Recognition of an ArsR family regulator by a nanobody

The surface in question belongs to a bacterial transcriptional regulator of the ArsR family. It comprises a stretch of β-strands, the loops leading into and out of them, and parts of the neighbouring helices. All structures and binding effects described here are computed rather than measured, and may be mistaken.

Target sequence: MDYNINGSRKSLAKFDSGARCLKILGHPVRLRLLKMLSRDEWSVNELARELGISQSNLSQHLTLLKDRGIIVSRREGHQVFYGISDRRVHDFLELMEVLFCREAYAGGEGNP

Starting nanobody: EVQLLESGGGLVQPGGSLRLSCAASGRDPRLYAMGWFRQAPGKGREFVATITWGGGRTYYGDSVKGRFTISRDNSKNTAYLQMNSLRAEDTAVYYCAAAIGFVLDYPSPEQYDYWGQGTQVTVSS

Computed backbone of the complex, before any changes:
């Protein structure tokens, strides 16, 4: 049910987009991708090797992140390199770990 | 709020060598890439070299490829430019530049967020 002019459901509609964005981040592979990409650019071959997944599987994750504008790419000859366009993604990931991922924090390892 | 401090410029004879340094400091000096541009009198800034911070991937301008080598020491937040086989045409002010985000085009000065004050390199008899 969607209230346009007369209801509070219009204000909830903006949170639907935010919730979908958070669902995109709620996957172990995509979190590892974002962590890697927040520190350096990586080629597709390097990412697949480091994550230990097929290029087909990797491509699905990259497409989801790129369609949302979270990552960007550059073609260099026959290679494609990926990175994040905004360093605040790195800060978000660090903050998320500190605030919500108590087991990683309680292990005595700070997020670099 | 990143500050870049260049050093190592000077006067050198043709065929000689110099090594430039650029140290990054500041409250949160997380770098994506660091590099060098140069500017001779009456000219625009020319791309010299860049190195990525994580993987150490290097990029060079055509006019210096094979003669200049960029490197970095992440523990010191410092990049180095080894300039060999120097020529009169290498005479310029050399500016250190740093990017804190993904670089779409390494030769484009607009891709770099912070700049040093410059150090003079003069190649002359």
């Amino acid at each position: 049910m969607d209230y346009n002019i007369n209801g509070s459901r219009k204000s909830l509609a903006k949170f639907d987009s935010g919730a979908r964005c958070l669902k995109i981040l709620g996957h172990p592979v995509r979190l590892r991708l974002l962590k890697m990409l927040s520190r350096d650019e990586w080629s597709v071959n390097e990412l697949a090797r480091e994550l230990g997944i097929s290029q087909s599987n990797l491509s699905q994750h990259l497409t989801l992140l790129k369609d949302r504008g979270i990552i960007v790419s550059r073609r260099e000859g026959h290679q494609v390199f990926y990175g994040i366009s905004d360093r605040r993604v790195h800060d978000f990931l660090e903050l998320m770990e500190v605030l919500f991922c108590r087991e990683a924090y309680a292990g005595g390892e700070g997020n670099p | 709020e990143v500050q870049l401090l260049e050093s190592g410029g000077g006067l050198v004879q043709p065929g000689g060598s110099l090594r430039l340094s650029c140290a990054a400091s500041g409250r949160d000096p997380r770098l994506y890439a660091m590099g060098w541009f140069r500017q001779a009198p009456g000219k625009g800034r020319e791309f010299v070299a860049t190195i990525t911070w994580g993987g150490g991937r290097t990029y060079y301008g055509d006019s210096v490829k094979g003669r200049f080598t960029i490197s970095r020491d992440n523990s010191k937040n410092t990049a180095y430019l080894q300039m060999n086989s120097l020529r009169a045409e290498d005479t310029a002010v050399y500016y250190c530049a740093a990017a804190i985000g993904f670089v779409l085009d390494y030769p484009s000065p607009e891709q770099y967020d912070y700049w040093g004050q410059g150090t003079q390199v003069t190649v002359s008899s």

Residues are numbered sequentially along each chain, not by an antibody scheme. Every mutation is in the nanobody, mostly discussed by its binding loop: CDR1, CDR2 or CDR3. Each candidate is built on and compared with the baseline, the best design so far.

Candidate 1. Arginine 30 to proline places a rigid, uncharged residue in CDR1. The starting design has no reliable pose, so the arginine has no assignable partners. Interaction with the target is predicted to be essentially unaffected. The pose remains uncertain, and the baseline stands.

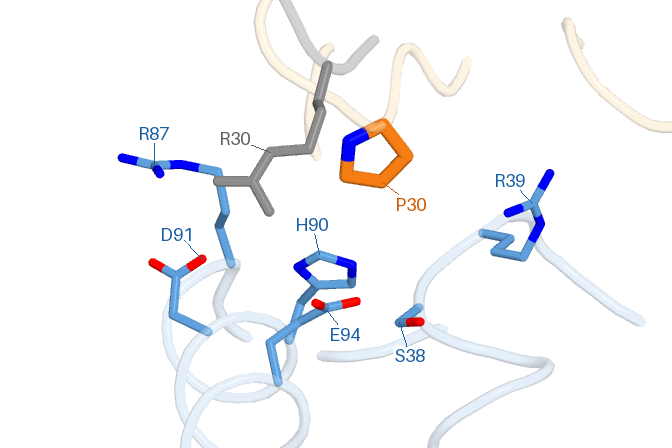
Arginine 30 to proline near target Ser38, Arg87 and His90, with the old side chain gray, the new one orange and target residues blue. Only one of the repeated predictions is pictured each time, with dashes for its possible hydrogen bonds; the text counts only contacts that most of the models share.

Candidate 2. Tyrosine 106 to aspartate exchanges a CDR3 aromatic ring, whose contacts are likewise unknown, for a short acid. The mutation is expected to make the nanobody bind worse. With neither design reliably placed, no contact explains the loss, and the tyrosine stays.

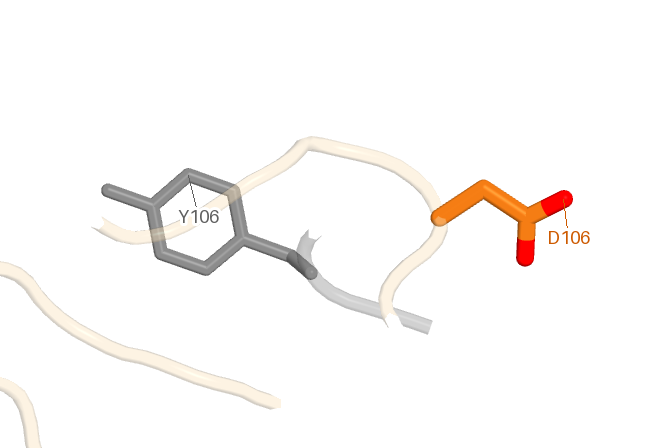
Tyrosine 106 to aspartate, with no target residue near enough to draw.

Candidate 3. Glycine 55 to arginine adds a long, positive side chain at a CDR2 position with no established contacts. The computed result is a large gain in affinity, and a credible pose appears. Arg55 forms a salt bridge with target Glu46, packs against target Asp40 and Trp42, and hydrogen-bonds to Asp40 through its own backbone. Its reach and charge probably anchor the loop on this acidic patch. This candidate becomes the baseline.

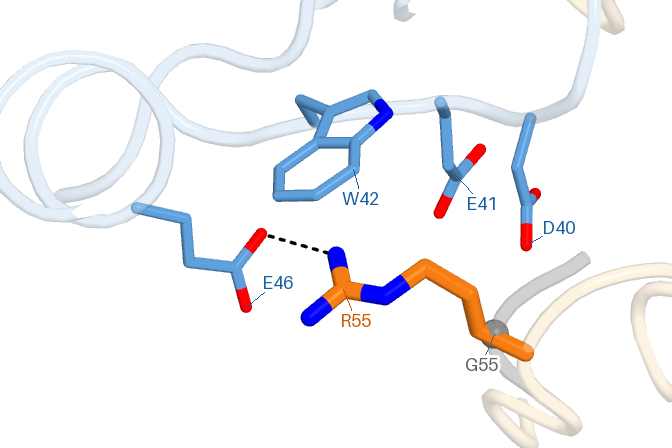
Glycine 55 to arginine beside target Asp40, Glu41, Trp42 and Glu46.

Candidate 4. Glycine 56 to lysine in CDR2 is combined with phenylalanine 102 to tyrosine and leucine 104 to aspartate in CDR3. Gly56 grazes target Asp40, Phe102 rests on target Glu41, Val72 to Arg74, Tyr82 and Gly83, and Leu104 lies against target Val72. The candidate is predicted to fall far below the baseline and is set aside. It has no dependable pose. Polar groups may be costly where nonpolar side chains covered the strands, but the individual effects cannot be separated.

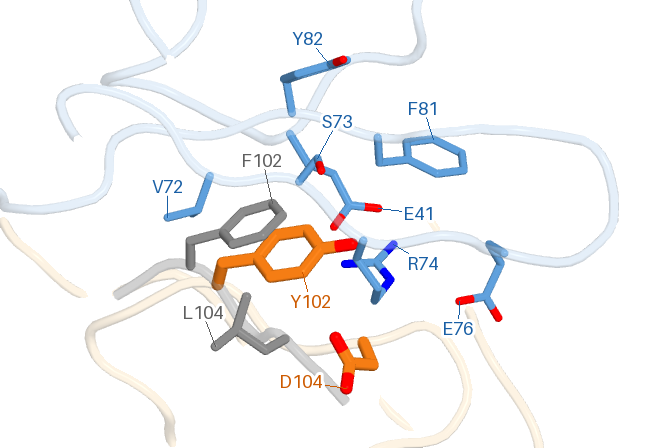
Phenylalanine 102 to tyrosine and leucine 104 to aspartate, with target Val72, Arg74 and Tyr82.

Candidate 5. Phenylalanine 102 to methionine and tyrosine 106 to methionine remove aromatic rings from CDR3. Phe102 covers the target's strands, while Tyr106 hydrogen-bonds to target Glu41 and packs against both it and Arg74. The model indicates a stronger interface, and both mutations are kept. Met102 retains the phenylalanine's partners, adds target Phe81, and makes a backbone-to-backbone hydrogen bond with target Ile84; Met106 only brushes target Arg74. Binder Asp28 also gains a salt bridge to target Arg87, although binder Arg57 loses one to target Glu41. A flexible side chain at 102 may let the loop settle closer, but neither mutation is tested alone.

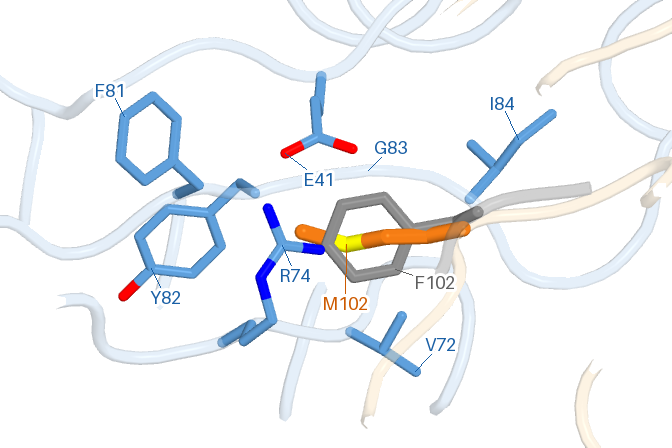
Phenylalanine 102 to methionine among target Val72, Arg74, Phe81 and Ile84.

Candidate 6. Glycine 54 to arginine and tyrosine 59 to histidine both alter CDR2. Gly54 lightly touches target Arg39 and Asp40; Tyr59 hydrogen-bonds to target Arg74 and Glu76 and packs against the latter. Interaction is predicted to be strongly disfavoured, so neither is kept. No reliable pose remains. The arginine may be crowded or repelled near target Arg39, and histidine may be too short to replace the tyrosine's bonds.

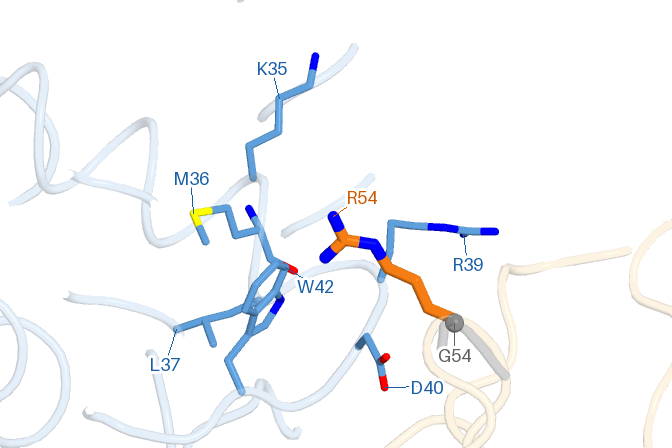
Glycine 54 to arginine near target Leu37, Arg39, Asp40 and Trp42.

Candidate 7. Isoleucine 100 to threonine makes a CDR3 residue that leans on target Arg87 smaller and more polar. The nanobody is expected to bind less well, and the baseline is unchanged. Thr100 still meets Arg87, but the salt bridge from binder Asp28 to that arginine disappears, as does the hydrogen bond from binder Tyr59 to target Glu76. These indirect losses may account for the decline.

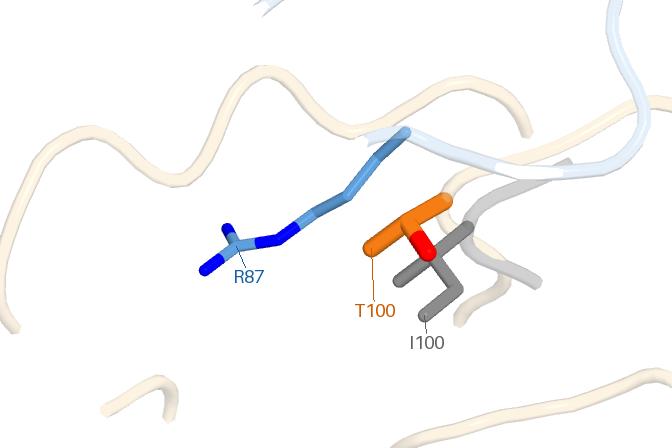
Isoleucine 100 to threonine beside target Arg87.

Candidate 8. Arginine 55 to glycine is joined by glycine 101 to valine and leucine 104 to phenylalanine. Arg55 holds the patch around target Glu46, Gly101 of CDR3 skims target Ile84 and Ser85, and Leu104 contacts target Val72. The calculation gives a large loss in affinity, and the candidate is dropped. Its placement is uncertain. Removing the arginine that first established a pose is a plausible cause, though the added CDR3 bulk could contribute.

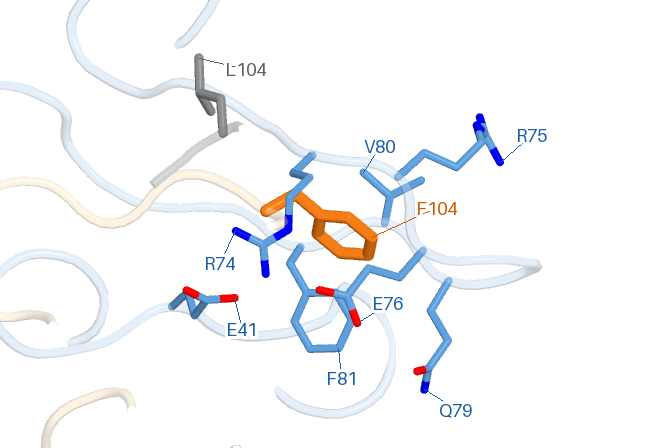
Leucine 104 to phenylalanine, with target Glu41, Arg74, Glu76 and Phe81.

Candidate 9. Glycine 101 to valine now appears alone, at the position that skims target Ile84 and Ser85. The candidate is predicted to underperform the baseline by a wide margin and is not retained. The pose shifts, with Val101 lying against target Arg87 and His90. Binder Asp28 loses its salt bridge to Arg87, and binder Tyr32 its hydrogen bond to the backbone of target Leu37. With its present neighbours, the valine apparently fits only by displacing the nanobody.

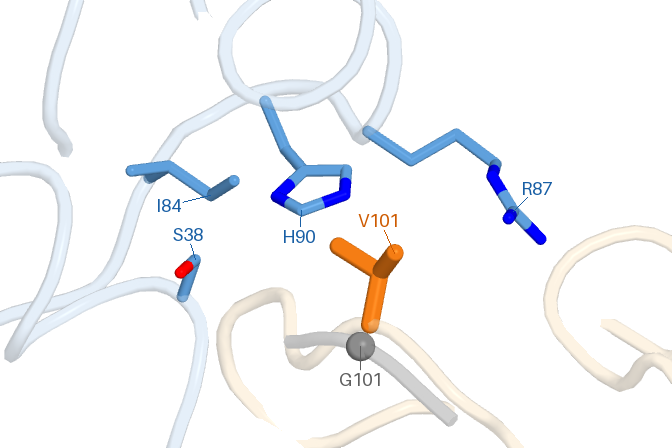
Glycine 101 to valine near target Ser38, Ile84, Arg87 and His90.

Candidate 10. Tyrosine 59 to arginine replaces the CDR2 ring that hydrogen-bonds to target Arg74 and Glu76. The modelled interface weakens, and the tyrosine stays. Arg59 packs against target Arg74, bringing positive charges together, and no longer engages Glu76. Binder Val103 also loses its backbone hydrogen bond to Arg74. Repulsion and the lost bonds are the likely costs.

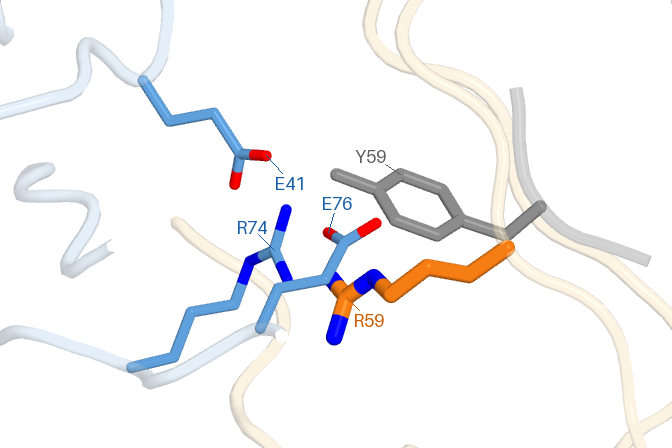
Tyrosine 59 to arginine beside target Glu41, Arg74 and Glu76.

Candidate 11. Tyrosine 32 to leucine in CDR1 accompanies isoleucine 100 to tyrosine. Tyr32 hydrogen-bonds to the target backbone at Leu37, Asp40, Glu41 and Ile84, while Ile100 rests on target Arg87. Binding is predicted to be heavily disfavoured, and the baseline holds. The candidate cannot be placed with confidence. Leucine has no hydroxyl to make those bonds, which may be decisive, though a larger residue at 100 could also interfere.

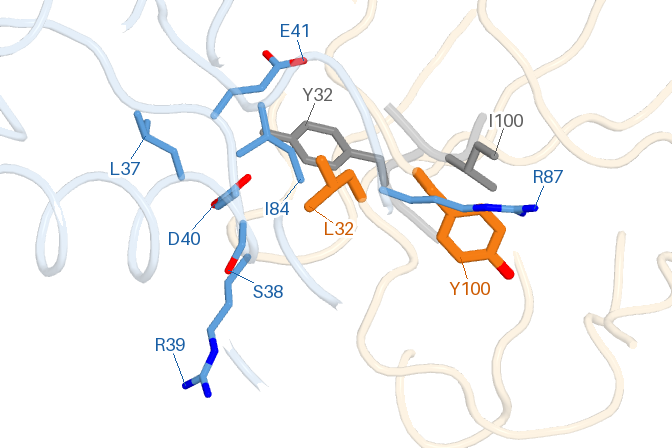
Tyrosine 32 to leucine and isoleucine 100 to tyrosine, with target Leu37, Asp40, Ile84 and Arg87.

Candidate 12. Arginine 30 to histidine is combined with isoleucine 100 to threonine and glycine 101 to valine. Arg30 packs against target His90 and forms salt bridges with target Asp91 and Glu94; Ile100 meets target Arg87, and Gly101 grazes target Ile84 and Ser85. The nanobody is expected to bind better, and all three mutations enter the baseline. His30 gives up the salt bridges but keeps His90 and hydrogen-bonds to the backbone of target Ser38. Thr100 stays on Arg87, and Val101 now lies along the target from Ile84 to Arg87. Since the threonine and valine were each unfavourable alone, the benefit depends on context. Smaller residues at 30 and 100 may allow the valine to seat properly, but the histidine's own share is unknown.

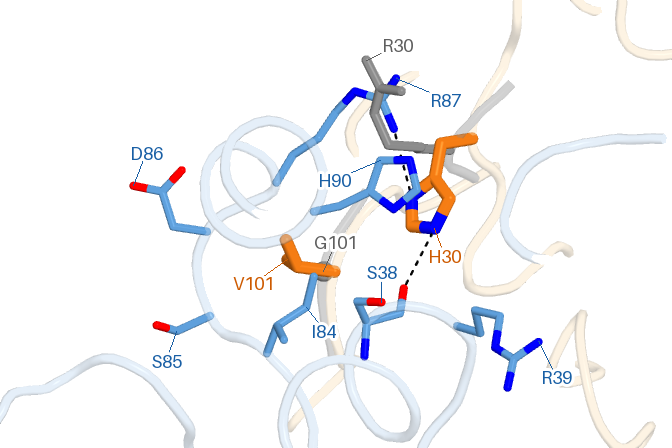
Arginine 30 to histidine and glycine 101 to valine, with target Ser38, Ile84 to Arg87 and His90.

Candidate 13. Valine 101 to glycine and methionine 102 to phenylalanine restore the starting residues. Val101 covers target Ile84 to Arg87, while Met102 spans the strands and bonds to the Ile84 backbone. A large loss in affinity is computed, and the reversal is discarded. No trustworthy pose survives, suggesting that the remodelled loop now relies on one or both of the replaced side chains.

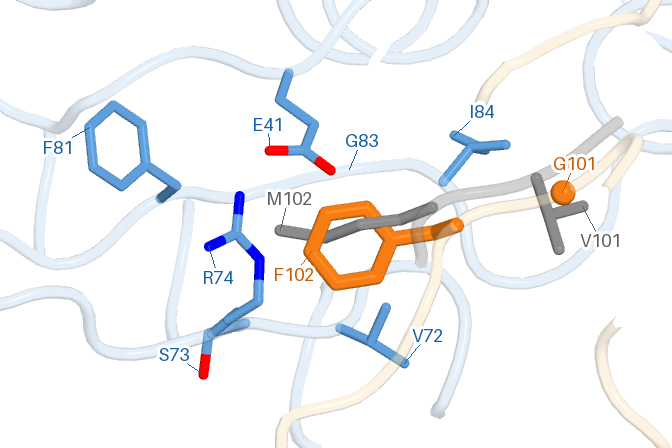
Valine 101 to glycine and methionine 102 to phenylalanine, with target Val72, Arg74, Phe81 and Ile84.

Candidate 14. Methionine 106 to glutamate puts an acid at a CDR3 position that only brushes target Arg74. Predicted performance is far below the baseline, which stands. Glu106 forms no salt bridge with the arginine, nor any persistent target contact, while binder Tyr59 and Asp105 gain packing against Arg74. The contacts do not explain so large a loss.

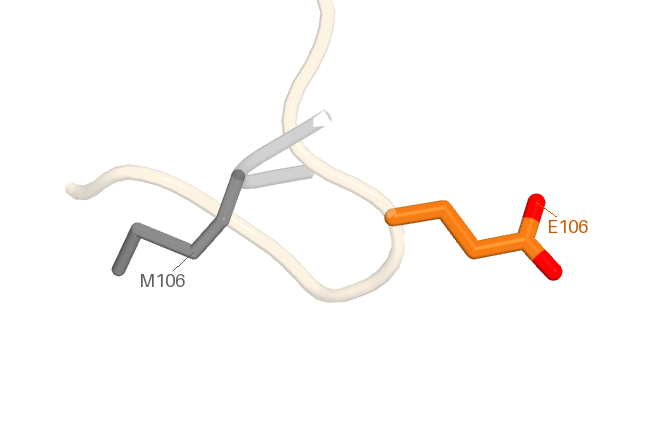
Methionine 106 to glutamate, with no target residue in drawing range.

Candidate 15. Proline 29 to glutamine and tyrosine 32 to lysine in CDR1 come with methionine 102 to tryptophan. Pro29 has no lasting target contact, Tyr32 bonds to the backbone around target Asp40 and Ile84, and Met102 covers the strands. The model indicates a much weaker interface, and none is retained. The pose becomes unreliable. Lysine may not reproduce the tyrosine's fit, tryptophan may be too bulky, and losing proline may loosen CDR1; the causes remain entangled.

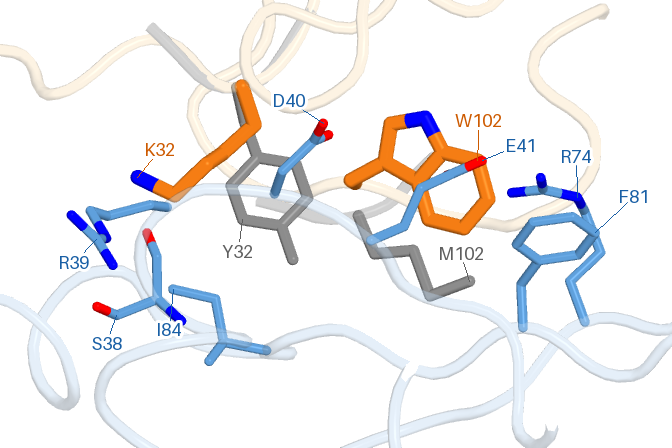
Tyrosine 32 to lysine and methionine 102 to tryptophan, with target Asp40, Glu41, Phe81 and Ile84.

Candidate 16. Arginine 57 to leucine and tyrosine 59 to phenylalanine strip polar groups from CDR2. Arg57 forms a salt bridge with target Glu46 and packs against target Phe81; Tyr59 hydrogen-bonds to target Glu41 and Arg74 and rests on Glu76. Interaction is predicted to be greatly disfavoured, so both original residues stay. Leu57 still touches Phe81 and Phe59 still touches Glu76, but their polar bonds are gone, along with the backbone bond from binder Arg55 to target Asp40. Packing alone appears insufficient on this charged surface.

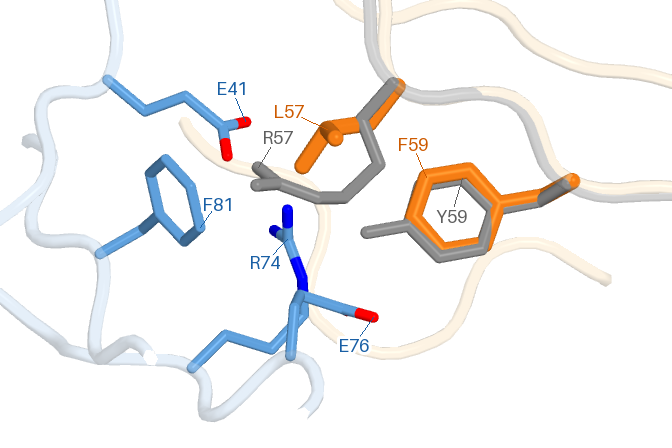
Arginine 57 to leucine and tyrosine 59 to phenylalanine, with target Glu41, Arg74, Glu76 and Phe81.

Candidate 17. Methionine 106 to lysine introduces a positive charge where the methionine lightly meets target Arg74. The nanobody is expected to bind worse, and the methionine stays. Lys106 makes no sustained target contact. Because aspartate and glutamate also fare poorly here, repulsion by Arg74 cannot be the general explanation; an uncharged residue may better support the shape of CDR3.

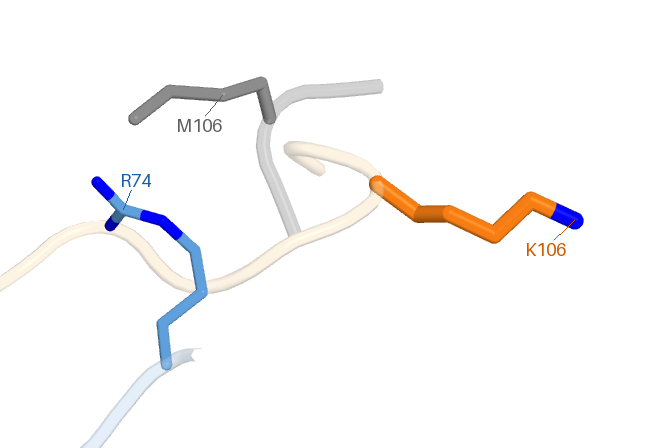
Methionine 106 to lysine near target Arg74.

The best design overall is candidate 12, which has a confidently modelled interface and is predicted to bind far better than the start. It carries His30, Arg55, Thr100, Val101, Met102 and Met106.

Final nanobody: EVQLLESGGGLVQPGGSLRLSCAASGRDPHLYAMGWFRQAPGKGREFVATITWGRGRTYYGDSVKGRFTISRDNSKNTAYLQMNSLRAEDTAVYYCAAATVMVLDMPSPEQYDYWGQGTQVTVSS

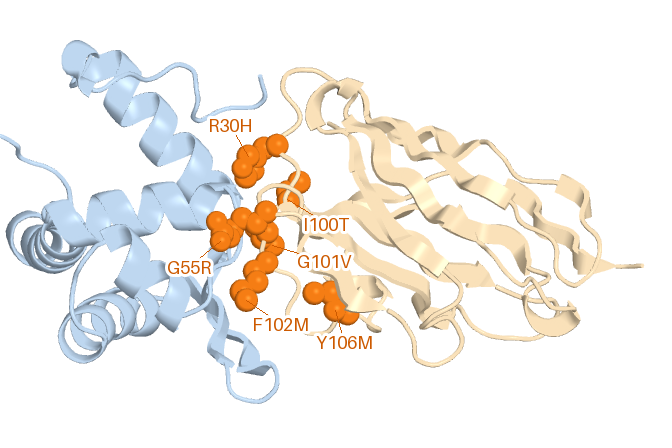
The final complex, with the target pale blue, the nanobody pale orange and side chains that differ from the start as orange spheres.

The predictions favour a binder that matches charge on one side of this site and packs closely on the other. In CDR2, arginines at 55 and 57 pair with target Glu46, with Arg55 the best-supported single contribution, and tyrosine at 59 offers a neutral hydroxyl to target Glu41 and Arg74. In CDR1, tyrosine at 32 bonds to the target backbone. In CDR3, flexible methionine at 102 and leucine at 104 give nonpolar cover to the strands around target Val72. Valine at 101 suits the stretch from target Ile84 to Arg87, but is favoured only in the company of His30 and Thr100.

The same predictions argue against charge at binder position 106, arginine at 59, and removing the polar groups of 57 and 59 together. Bulky rings at 102, replacements for Tyr32, and larger residues at 54 or 56 also warrant caution, though that evidence comes only from combined mutations.